# Mutating a minibinder against a carboxymuconolactone decarboxylase-like protein

The starting design is a 64-residue minibinder that rests two helices and its C-terminal tail against the target, a carboxymuconolactone decarboxylase-like domain-containing protein. Nothing here is measured in the lab: the structures and all effects on binding are a model's predictions.

Target sequence: MTDFTLHTTDTAPEEAKANLQAAEKKMGFLPNIFAKMAEAPTLLEAYLALDGIYAKTSLSPVEQQAALLAISADNHCAFCVAAHTGGIKKAGADDATVKDLRARTTPNDAKLAAVTRFARHLNAQRGWAEQAELDAFLEAGFTQQQVLELVIACALKTLSNYTNHVAGTPLNEELKPLAWEAPTS

Starting binder: NDDDDSDDAKGAAAYFLATLLFDNEDDIREYLKKYFGMSDEQVDYYARRVRGDDDFIESFRFIT

Structure prediction before any mutation:
Amino acid sequence: MTDFTLHTTDTAPEEAKANLQAAEKKMGFLPNIFAKMAEAPTLLEAYLALDGIYAKTSLSPVEQQAALLAISADNHCAFCVAAHTGGIKKAGADDATVKDLRARTTPNDAKLAAVTRFARHLNAQRGWAEQAELDAFLEAGFTQQQVLELVIACALKTLSNYTNHVAGTPLNEELKPLAWEAPTS
Amino acid sequence: NDDDDSDDAKGAAAYFLATLLFDNEDDIREYLKKYFGMSDEQVDYYARRVRGDDDFIESFRFIT
């Protein structure tokens, strides 16, 4: 049984310390996913860099978070669903939208319904998007640029969801009010 | 003091996080005292620091 270290800023490899310190300052606490990623400082660096790049996409902040939440729920990552619940609340989603996304059902807002449907499709098909799904996404008012920007969303959650699955990342105590359990079926 | 700037930023971020989780002052305060070890005076301080600071609110990143 492999037990991946849950690092602190003191125990982490030197190359990861600055990134852990910066994350703690920004969040108010050290997210356990970064404490686990710190074992491989290049993974932590890659995640933080890609997260910053994804924030610059042309998707709205709520669309950005909805895609990440939907992918994470489909990948059964409890940590990332909890974290993106916080993120989508910050982006201004209402409670009904949050409830639908966590339940993997369709939100009422047409744009959020379309972006999560396509993000889930893209993730499930490993990029082999069906033409009908591409058409539906574009007809909902999104662009070819945004199709490709959702590839970034899939990559970002591959880094985080896979880390949490491999390393057994526990949910931070600070995030317990947002806890989520993956469906059994 | 200048050495407290990092701790001050962490406290402000924690307060803002609490406002995302709860919609009333009593629940926000209880959460911050339980999970961040804040005193009532610290909660009051960070409430004032964050209140109406649109630059901080807009710049906050929920990174995970």
């Amino acid at each position: 049984m492999t037990d991946f270290t849950l690092h602190t800023t003191d125990t982490a490899p030197e190359e990861a310390k600055a990134n852990l310190q910066a994350a703690e300052k920004k969040m108010g606490f050290l997210p356990n996913i970064f404490a686990k990623m710190a074992e491989a400082p290049t993974l932590l660096e890659a995640y933080l860099a890609l997260d910053g790049i994804y924030a610059k996409t042309s998707l709205s902040p709520v669309e950005q978070q909805a895609a990440l939440l939907a992918i994470s729920a489909d990948n059964h990552c409890a940590f990332c669903v909890a974290a993106h619940t916080g993120g989508i609340k910050k982006a201004g989603a209402d409670d009904a939208t949050v409830k639908d996304l966590r339940a993997r059902t369709t939100p009422n807002d047409a744009k959020l319904a379309a972006v999560t449907r396509f993000a889930r499709h893209l993730n499930a098909q490993r990029g082999w998007a069906e033409q009908a799904e591409l058409d539906a996404f574009l007809e909902a008012g999104f662009t070819q640029q945004q199709v490709l920007e959702l590839v970034i969303a899939c990559a970002l959650k591959t880094l985080s969801n896979y880390t949490n699955h491999v390393a057994g990342t526990p949910l931070n105590e600070e995030l317990k009010p947002l806890a989520w359990e993956a469906p059994t079926s | 003091n200048d050495d407290d700037d990092s701790d001050d930023a962490k406290g402000a971020a924690a307060y803002f996080l609490a406002t995302l989780l709860f919609d009333n002052e009593d629940d926000i305060r209880e959460y911050l005292k339980k999970y961040f070890g804040m005193s009532d005076e610290q909660v009051d301080y960070y409430a004032r620091r964050v209140r109406g600071d649109d630059d901080f609110i807009e710049s906050f990143r929920f990174i995970t």

The binder's first helix runs past target E24, K25, M27 and F29 and reaches target K90, P177 and L178. Its second helix sets aromatic rings against target E173 and E174, while its tail lies among target M27, F34, A83, G86 and G87.

Each step mutates the reference, the best design so far, beginning with this one. Target residues are always called that; all others belong to the binder.

## Step 1: S6->N and Y35->S

Problem: S6 grazes target K25, and Y35 rests against target E173 and E174. What do S6->N and Y35->S do?

Solution: They are predicted to diminish binding. N6 still only brushes target K25, and S35 hardly reaches target E174. Serine probably cannot replace the broad surface that a ring lays against the glutamates, though the two mutations are not separated.

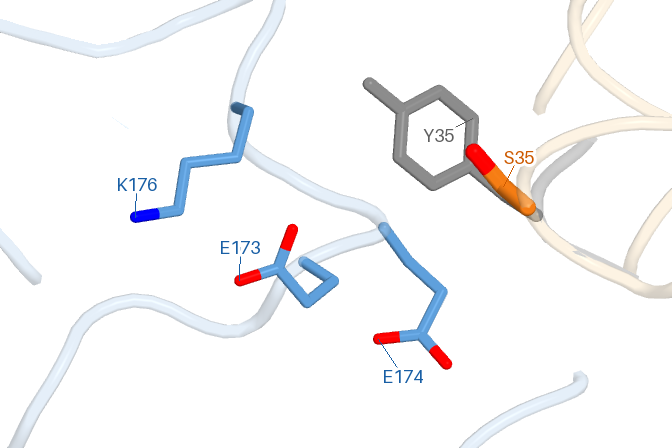
Y35->S near target E173, E174 and K176, with the old side chain gray, the new one orange and target residues blue. Here and below, any dashes link polar atoms that lie close in one sampled model; only those that persist from model to model count as bonds in the text.

## Step 2: F62->R and I63->A

Problem: In the tail, F62 covers target M27, A83, G86 and G87, while I63 meets target A23, K26, M27 and F34. How do F62->R and I63->A fare?

Solution: The modelled interface deteriorates. The binder shifts, R62 finds no lasting partner, and A63 makes only a backbone hydrogen bond to target K26. The likely cost is the lost hydrophobic packing on a largely nonpolar patch.

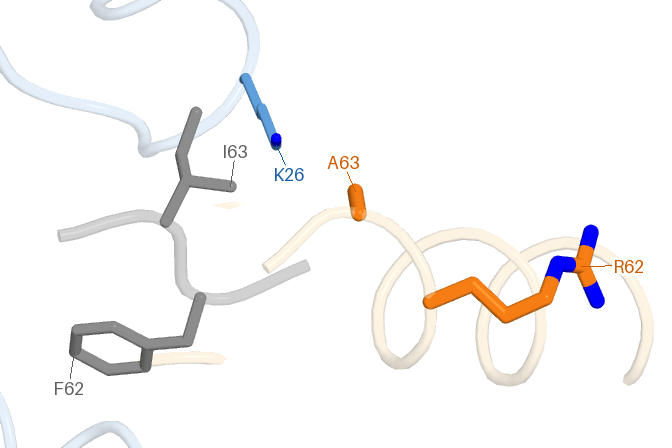
F62->R and I63->A with target K26, the old binder overlaid on the new pose.

## Step 3: Y35->W and F36->L

Problem: Y35 lies against target E173 and E174, and F36 against target F29 and E174. What follows from Y35->W with F36->L?

Solution: Predicted binding diminishes sharply, and the binder can no longer be placed reliably. Enlarging one ring while removing its neighbour may spoil the fit of helix 2, but there are no dependable contacts to confirm this.

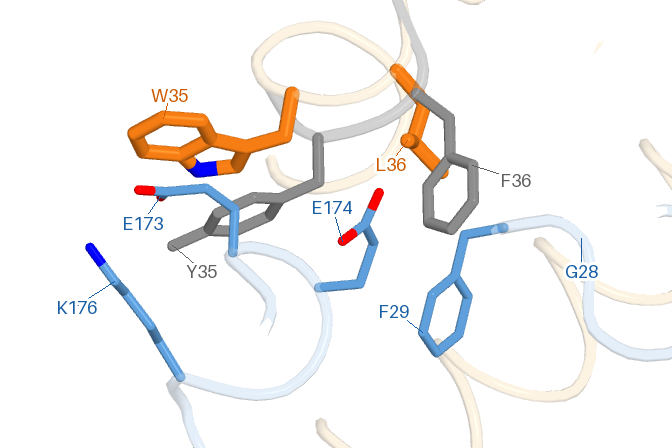
Y35->W and F36->L beside target F29, E173 and E174.

## Step 4: L21->Y and Y35->K

Problem: L21, at the end of helix 1, touches target P177 and L178; Y35 touches target E173 and E174. What happens with L21->Y and Y35->K?

Solution: The modelled interface deteriorates badly, leaving the binder's position uncertain. Lysine near glutamates looks attractive, but charge may not repay the loss of a ring. Tyrosine could also crowd position 21.

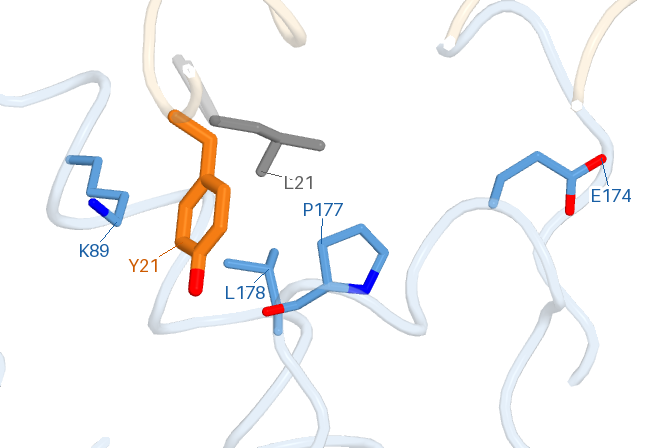
L21->Y near target P177 and L178, the variant overlaid on the earlier pose.

## Step 5: K10->D and L20->F

Problem: K10 leans on target E24 and K25, forming a salt bridge with the former, and L20 contacts target K90. How does the design respond to K10->D and L20->F?

Solution: The pair is predicted to diminish binding greatly, and no trustworthy arrangement emerges. Aspartate would put a negative charge beside target E24, plausibly turning attraction into repulsion. The bulk of F20 may contribute.

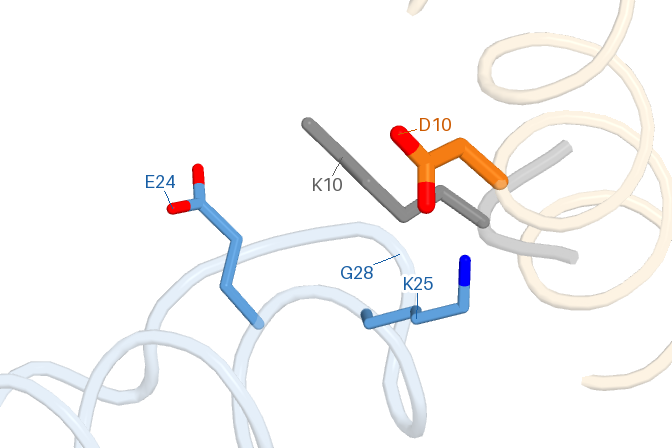
K10->D beside target E24, K25 and G28.

## Step 6: A13->V and E58->Q

Problem: A13 sits against target M27, while E58, in helix 4, just skims target K90. What do A13->V and E58->Q change?

Solution: Modelled binding falls steeply, with no settled placement for the binder. Branched valine may be too large where helix 1 comes close to the target, although removing a negative charge near target K90 could matter too.

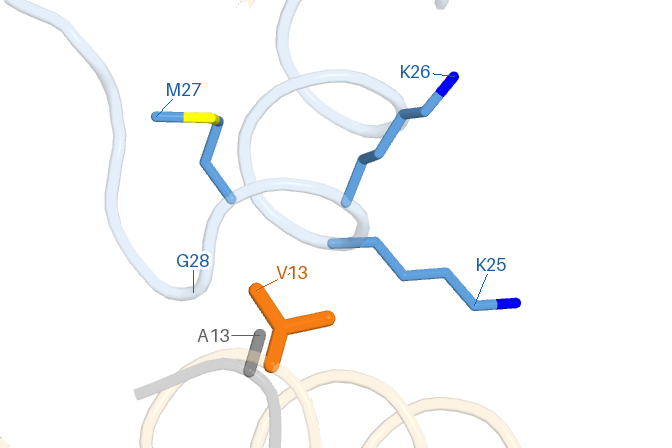
A13->V near target K25, K26, M27 and G28.

## Step 7: D8->I and T64->I

Problem: D8 has no regular target contact. The terminal T64 touches target A83, and its backbone hydrogen-bonds to target Y47 and K157. What comes of D8->I and T64->I?

Solution: The modelled interface deteriorates severely. The complex is too uncertain for contacts to explain why, and this step alone cannot assign the loss to either isoleucine.

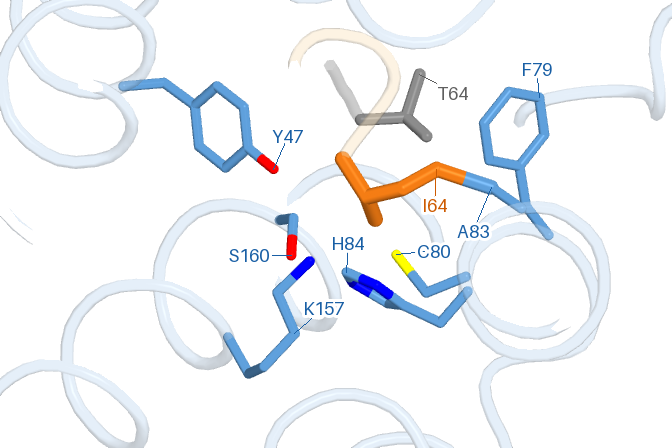
T64->I among target Y47, F79, A83, H84 and K157.

## Step 8: L20->I and L21->I

Problem: L20 meets target K90, and L21 meets target P177 and L178. What is the effect of L20->I and L21->I?

Solution: Together they are predicted to boost binding, and both enter the reference. I20 spreads across target G86, K89 and K90, while I21 keeps only target L178, and F60 stops packing against target K90. Isoleucine has leucine's size but branches nearer the backbone, so the gain probably comes from shape.

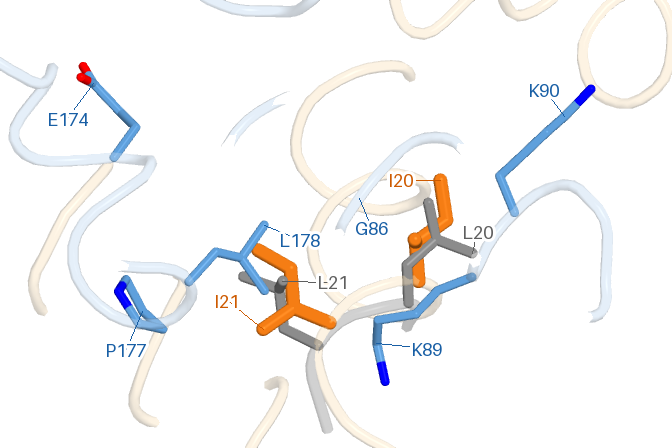
L20->I and L21->I with target G86, K89, K90, P177 and L178.

## Step 9: F62->K and I63->V

Problem: In this reference, F62 contacts target M27, A83, G86, G87 and L175, and I63 contacts target M27 and F34. Where do F62->K and I63->V lead?

Solution: To a large drop in predicted binding. Neither new residue holds on to the target. As in step 2, a charge at 62 with a smaller side chain at 63 seems ill suited to this nonpolar surface.

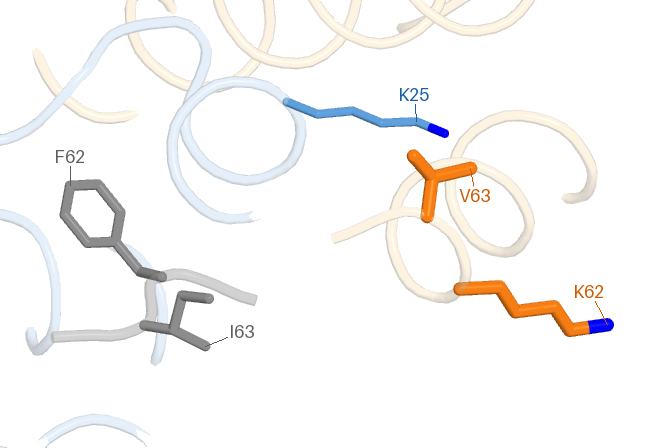
F62->K and I63->V with target K25, the old binder overlaid on the new pose.

## Step 10: A9->W and Y31->K

Problem: A9 touches target K25. Y31 lies against target E174 and P177 and hydrogen-bonds to the glutamate's backbone. What should we expect from A9->W and Y31->K?

Solution: Binding is predicted to diminish greatly, and the model finds no convincing way to seat the binder. Tryptophan may not fit in alanine's space, and lysine gives up tyrosine's ring and hydroxyl. Either could be responsible.

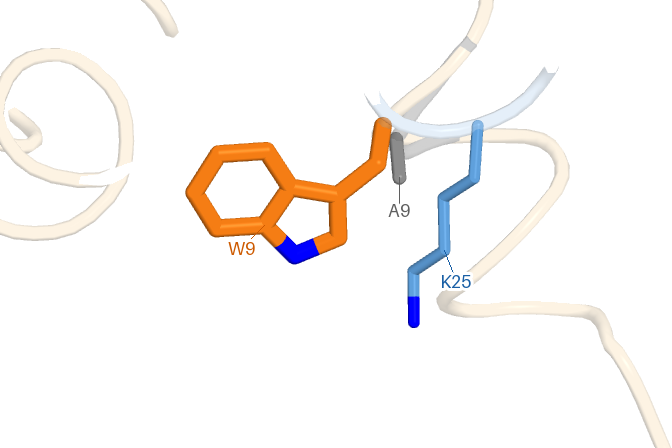
A9->W beside target K25, the variant overlaid on the earlier pose.

## Step 11: S6->D and T64->I

Problem: S6 now lacks a steady partner. T64 contacts target I33, F34 and F79, with backbone hydrogen bonds to target Y47, H84 and K157. How do S6->D and T64->I fare?

Solution: The modelled interface improves, and both mutations are carried forward. D6 forms a salt bridge with target K25. I64 nestles among target M27, P31, F34, F79 and A83, keeping the backbone bond to target Y47, and R61 gains contact with target A55. Charge pairing and fuller hydrophobic packing may both help. T64->I also appears in step 7, which suggests that the loss there comes from D8->I or the different background.

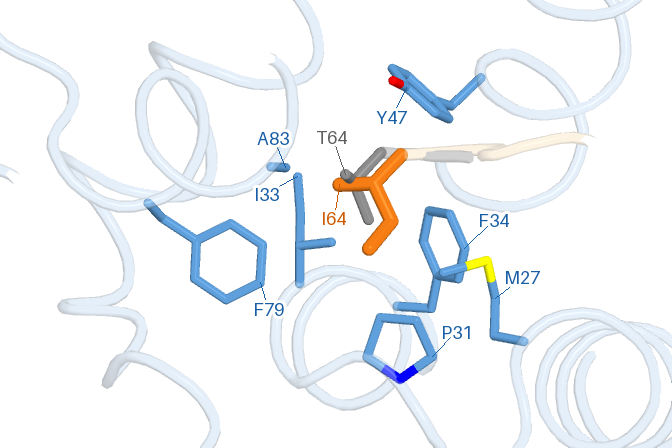
T64->I among target M27, P31, F34, Y47, F79 and A83.

## Step 12: Y35->R and R61->F

Problem: Y35 covers target E173 and E174. R61 touches target A55 and holds target D51 through a salt bridge and a hydrogen bond to its backbone. What do Y35->R and R61->F do?

Solution: The modelled interface deteriorates markedly. R35 does pair with target E173, but F61 abandons target D51 and merely grazes target M27. I20 also loses target K89, and F36 loses target F29. The new salt bridge apparently cannot offset these losses.

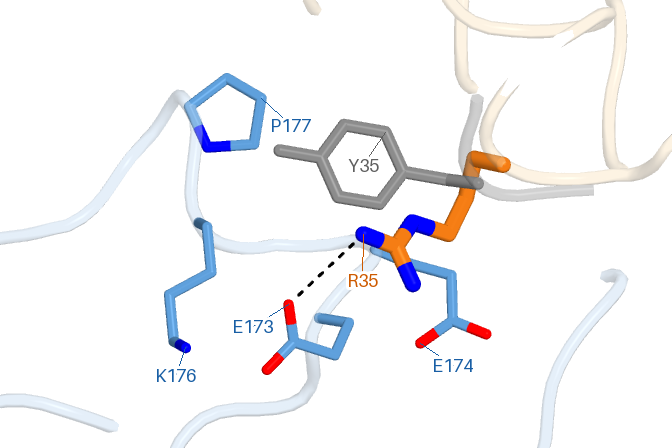
Y35->R near target E173, E174, K176 and P177.

## Step 13: F62->V and I63->N

Problem: F62 lies over target M27, A83, G86 and G87, and I63 over target A23, M27 and F34. What results from F62->V and I63->N?

Solution: Predicted binding diminishes. V62 retains only target G87, and N63 only target F34. A short side chain next to a polar one probably leaves too much of the patch uncovered.

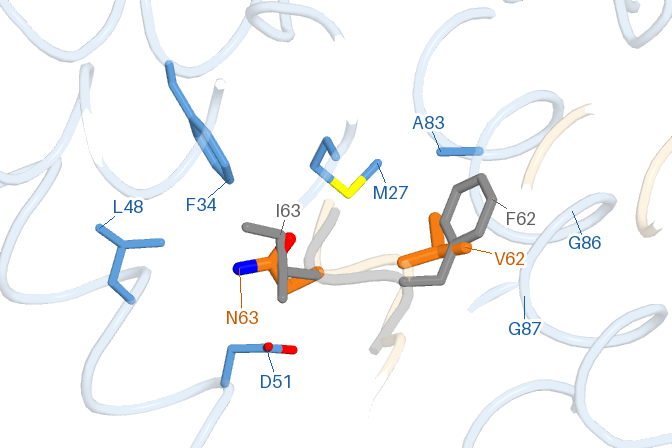
F62->V and I63->N with target M27, F34, A83, G86 and G87.

## Step 14: D7->E and F62->I

Problem: D7 makes no lasting target contact, while F62 again covers target M27, A83, G86 and G87. What happens with D7->E and F62->I?

Solution: The mutations are predicted to boost binding, and this design becomes the reference. E7 stays unengaged, and I62 keeps target M27, G86 and G87. The E58 backbone gains a hydrogen bond to target K90, while R61 loses its bond to the backbone of target D51. With I63 intact, position 62 appears not to need a ring, though the contacts do not clearly explain the gain.

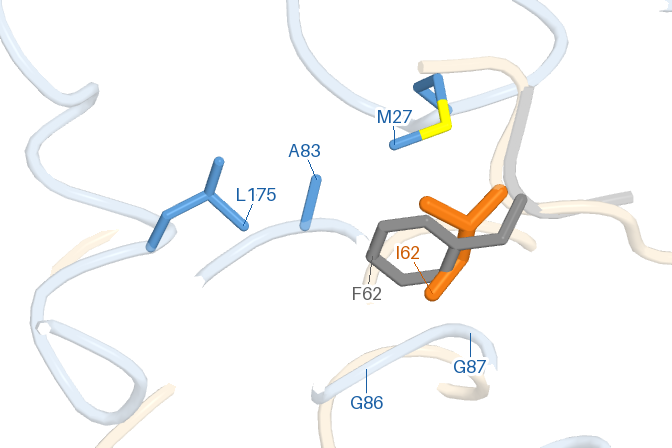
F62->I near target M27, A83, G86, G87 and L175.

## Step 15: A12->K and A13->S

Problem: A12 has no consistent partner on the target, and A13 rests on target M27. What follows from A12->K and A13->S?

Solution: Predicted binding is essentially unchanged, so the reference stays. K12 remains free, while S13 keeps target M27 and hydrogen-bonds to the backbone of target K25 and K26. Those bonds may only repay the cost of taking a hydroxyl out of water.

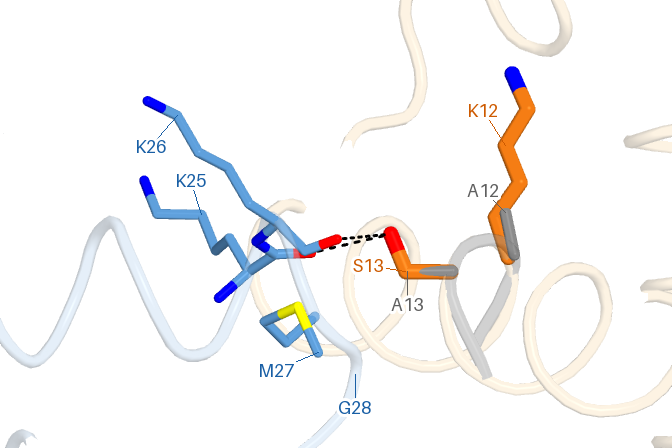
A12->K and A13->S beside target K25, K26 and M27.

## Step 16: A13->S and E30->D

Problem: A13 contacts target M27, and E30, in helix 2, has no stable target contact. How does A13->S behave alongside E30->D?

Solution: The modelled interface holds about level, and neither mutation is kept. S13 makes the same contacts as in step 15, D30 makes none that last, and E58 loses its bond to target K90. Similar results in both pairings suggest that serine is simply tolerated.

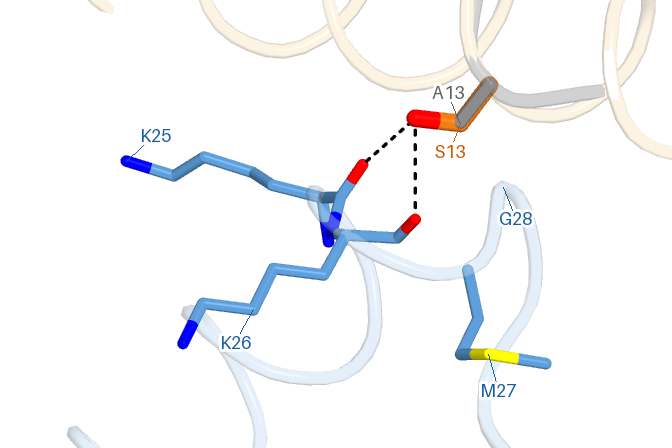
A13->S with target K25, K26, M27 and G28.

## Step 17: F16->E and D23->P

Problem: F16 lies along target K90, while the loop residue D23 has no steady hold on the target. What do F16->E and D23->P change?

Solution: Little changes in predicted binding, and the reference stands. E16 forms a salt bridge with target K90, and P23 stays unengaged. However, E58 and F60 lose their backbone bonds to that lysine, and R61 leaves target A55. The gains and losses plausibly cancel.

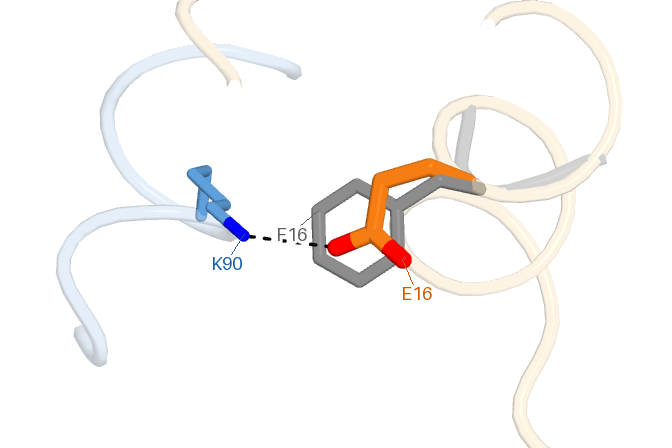
F16->E beside target K90.

## Step 18: K10->F and I64->L

Problem: K10 touches target E24 and K25 and pairs with the glutamate's charge. I64 sits among target M27, P31, F34, F79 and A83, its backbone bonded to target Y47 and H84. What comes of K10->F and I64->L?

Solution: The modelled interface deteriorates sharply. F10 keeps the packing but not the salt bridge. L64 packs against the same residues, with a backbone bond moving from target H84 to target K157. Elsewhere, I62 loses target M27, and E58 its bond to target K90. The missing positive charge is a likely cause, consistent with step 5, but leucine's shape may also unsettle the tail.

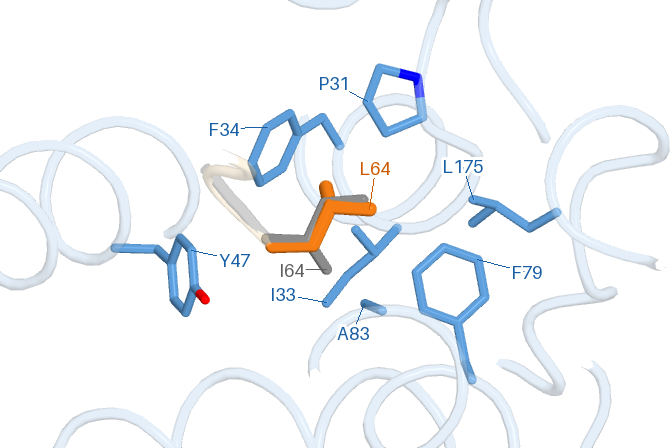
I64->L among target P31, F34, Y47, F79 and A83.

## The resulting design

The best design overall is the one from step 14, carrying S6->D, D7->E, L20->I, L21->I, F62->I and T64->I. It is predicted to bind far better than the start, and its interface is modelled with confidence.

Final binder: NDDDDDEDAKGAAAYFLATIIFDNEDDIREYLKKYFGMSDEQVDYYARRVRGDDDFIESFRIII

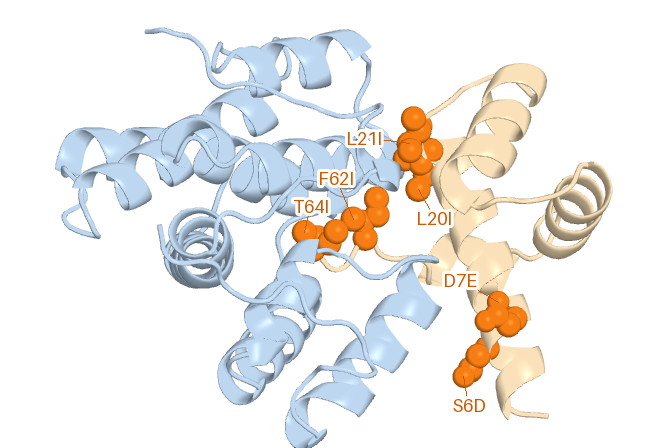
The whole final complex, with the target pale blue, the binder pale orange and side chains that differ from the start as orange spheres.

## What this target wants from a binder

Because the mutations come in pairs, preferences at single positions are inferences. The predictions favor a hydrophobic tail, with isoleucines at 62, 63 and 64 covering the surface around target M27, F34, F79 and G87. Beside them, R61 supplies a positive partner for target D51.

Along helix 1, they favor complementary charges, with D6 facing target K25 and K10 facing target E24. Small residues suit positions 9 and 13, with serine tolerated at 13. Isoleucines suit 20 and 21, against target K90 and L178 respectively, and position 16 accepts phenylalanine or glutamate. On helix 2, the favored residues are the original aromatics Y31, Y35 and F36, gathered around target E174.

The predictions argue against adding bulk at 9 or 13, removing the positive charge at 10 or 61, replacing the helix 2 aromatics, and combining a charged or short residue at 62 with a smaller or polar one at 63. An extra salt bridge or hydrogen bond does not by itself ensure better predicted binding, especially when existing packing is given up for it.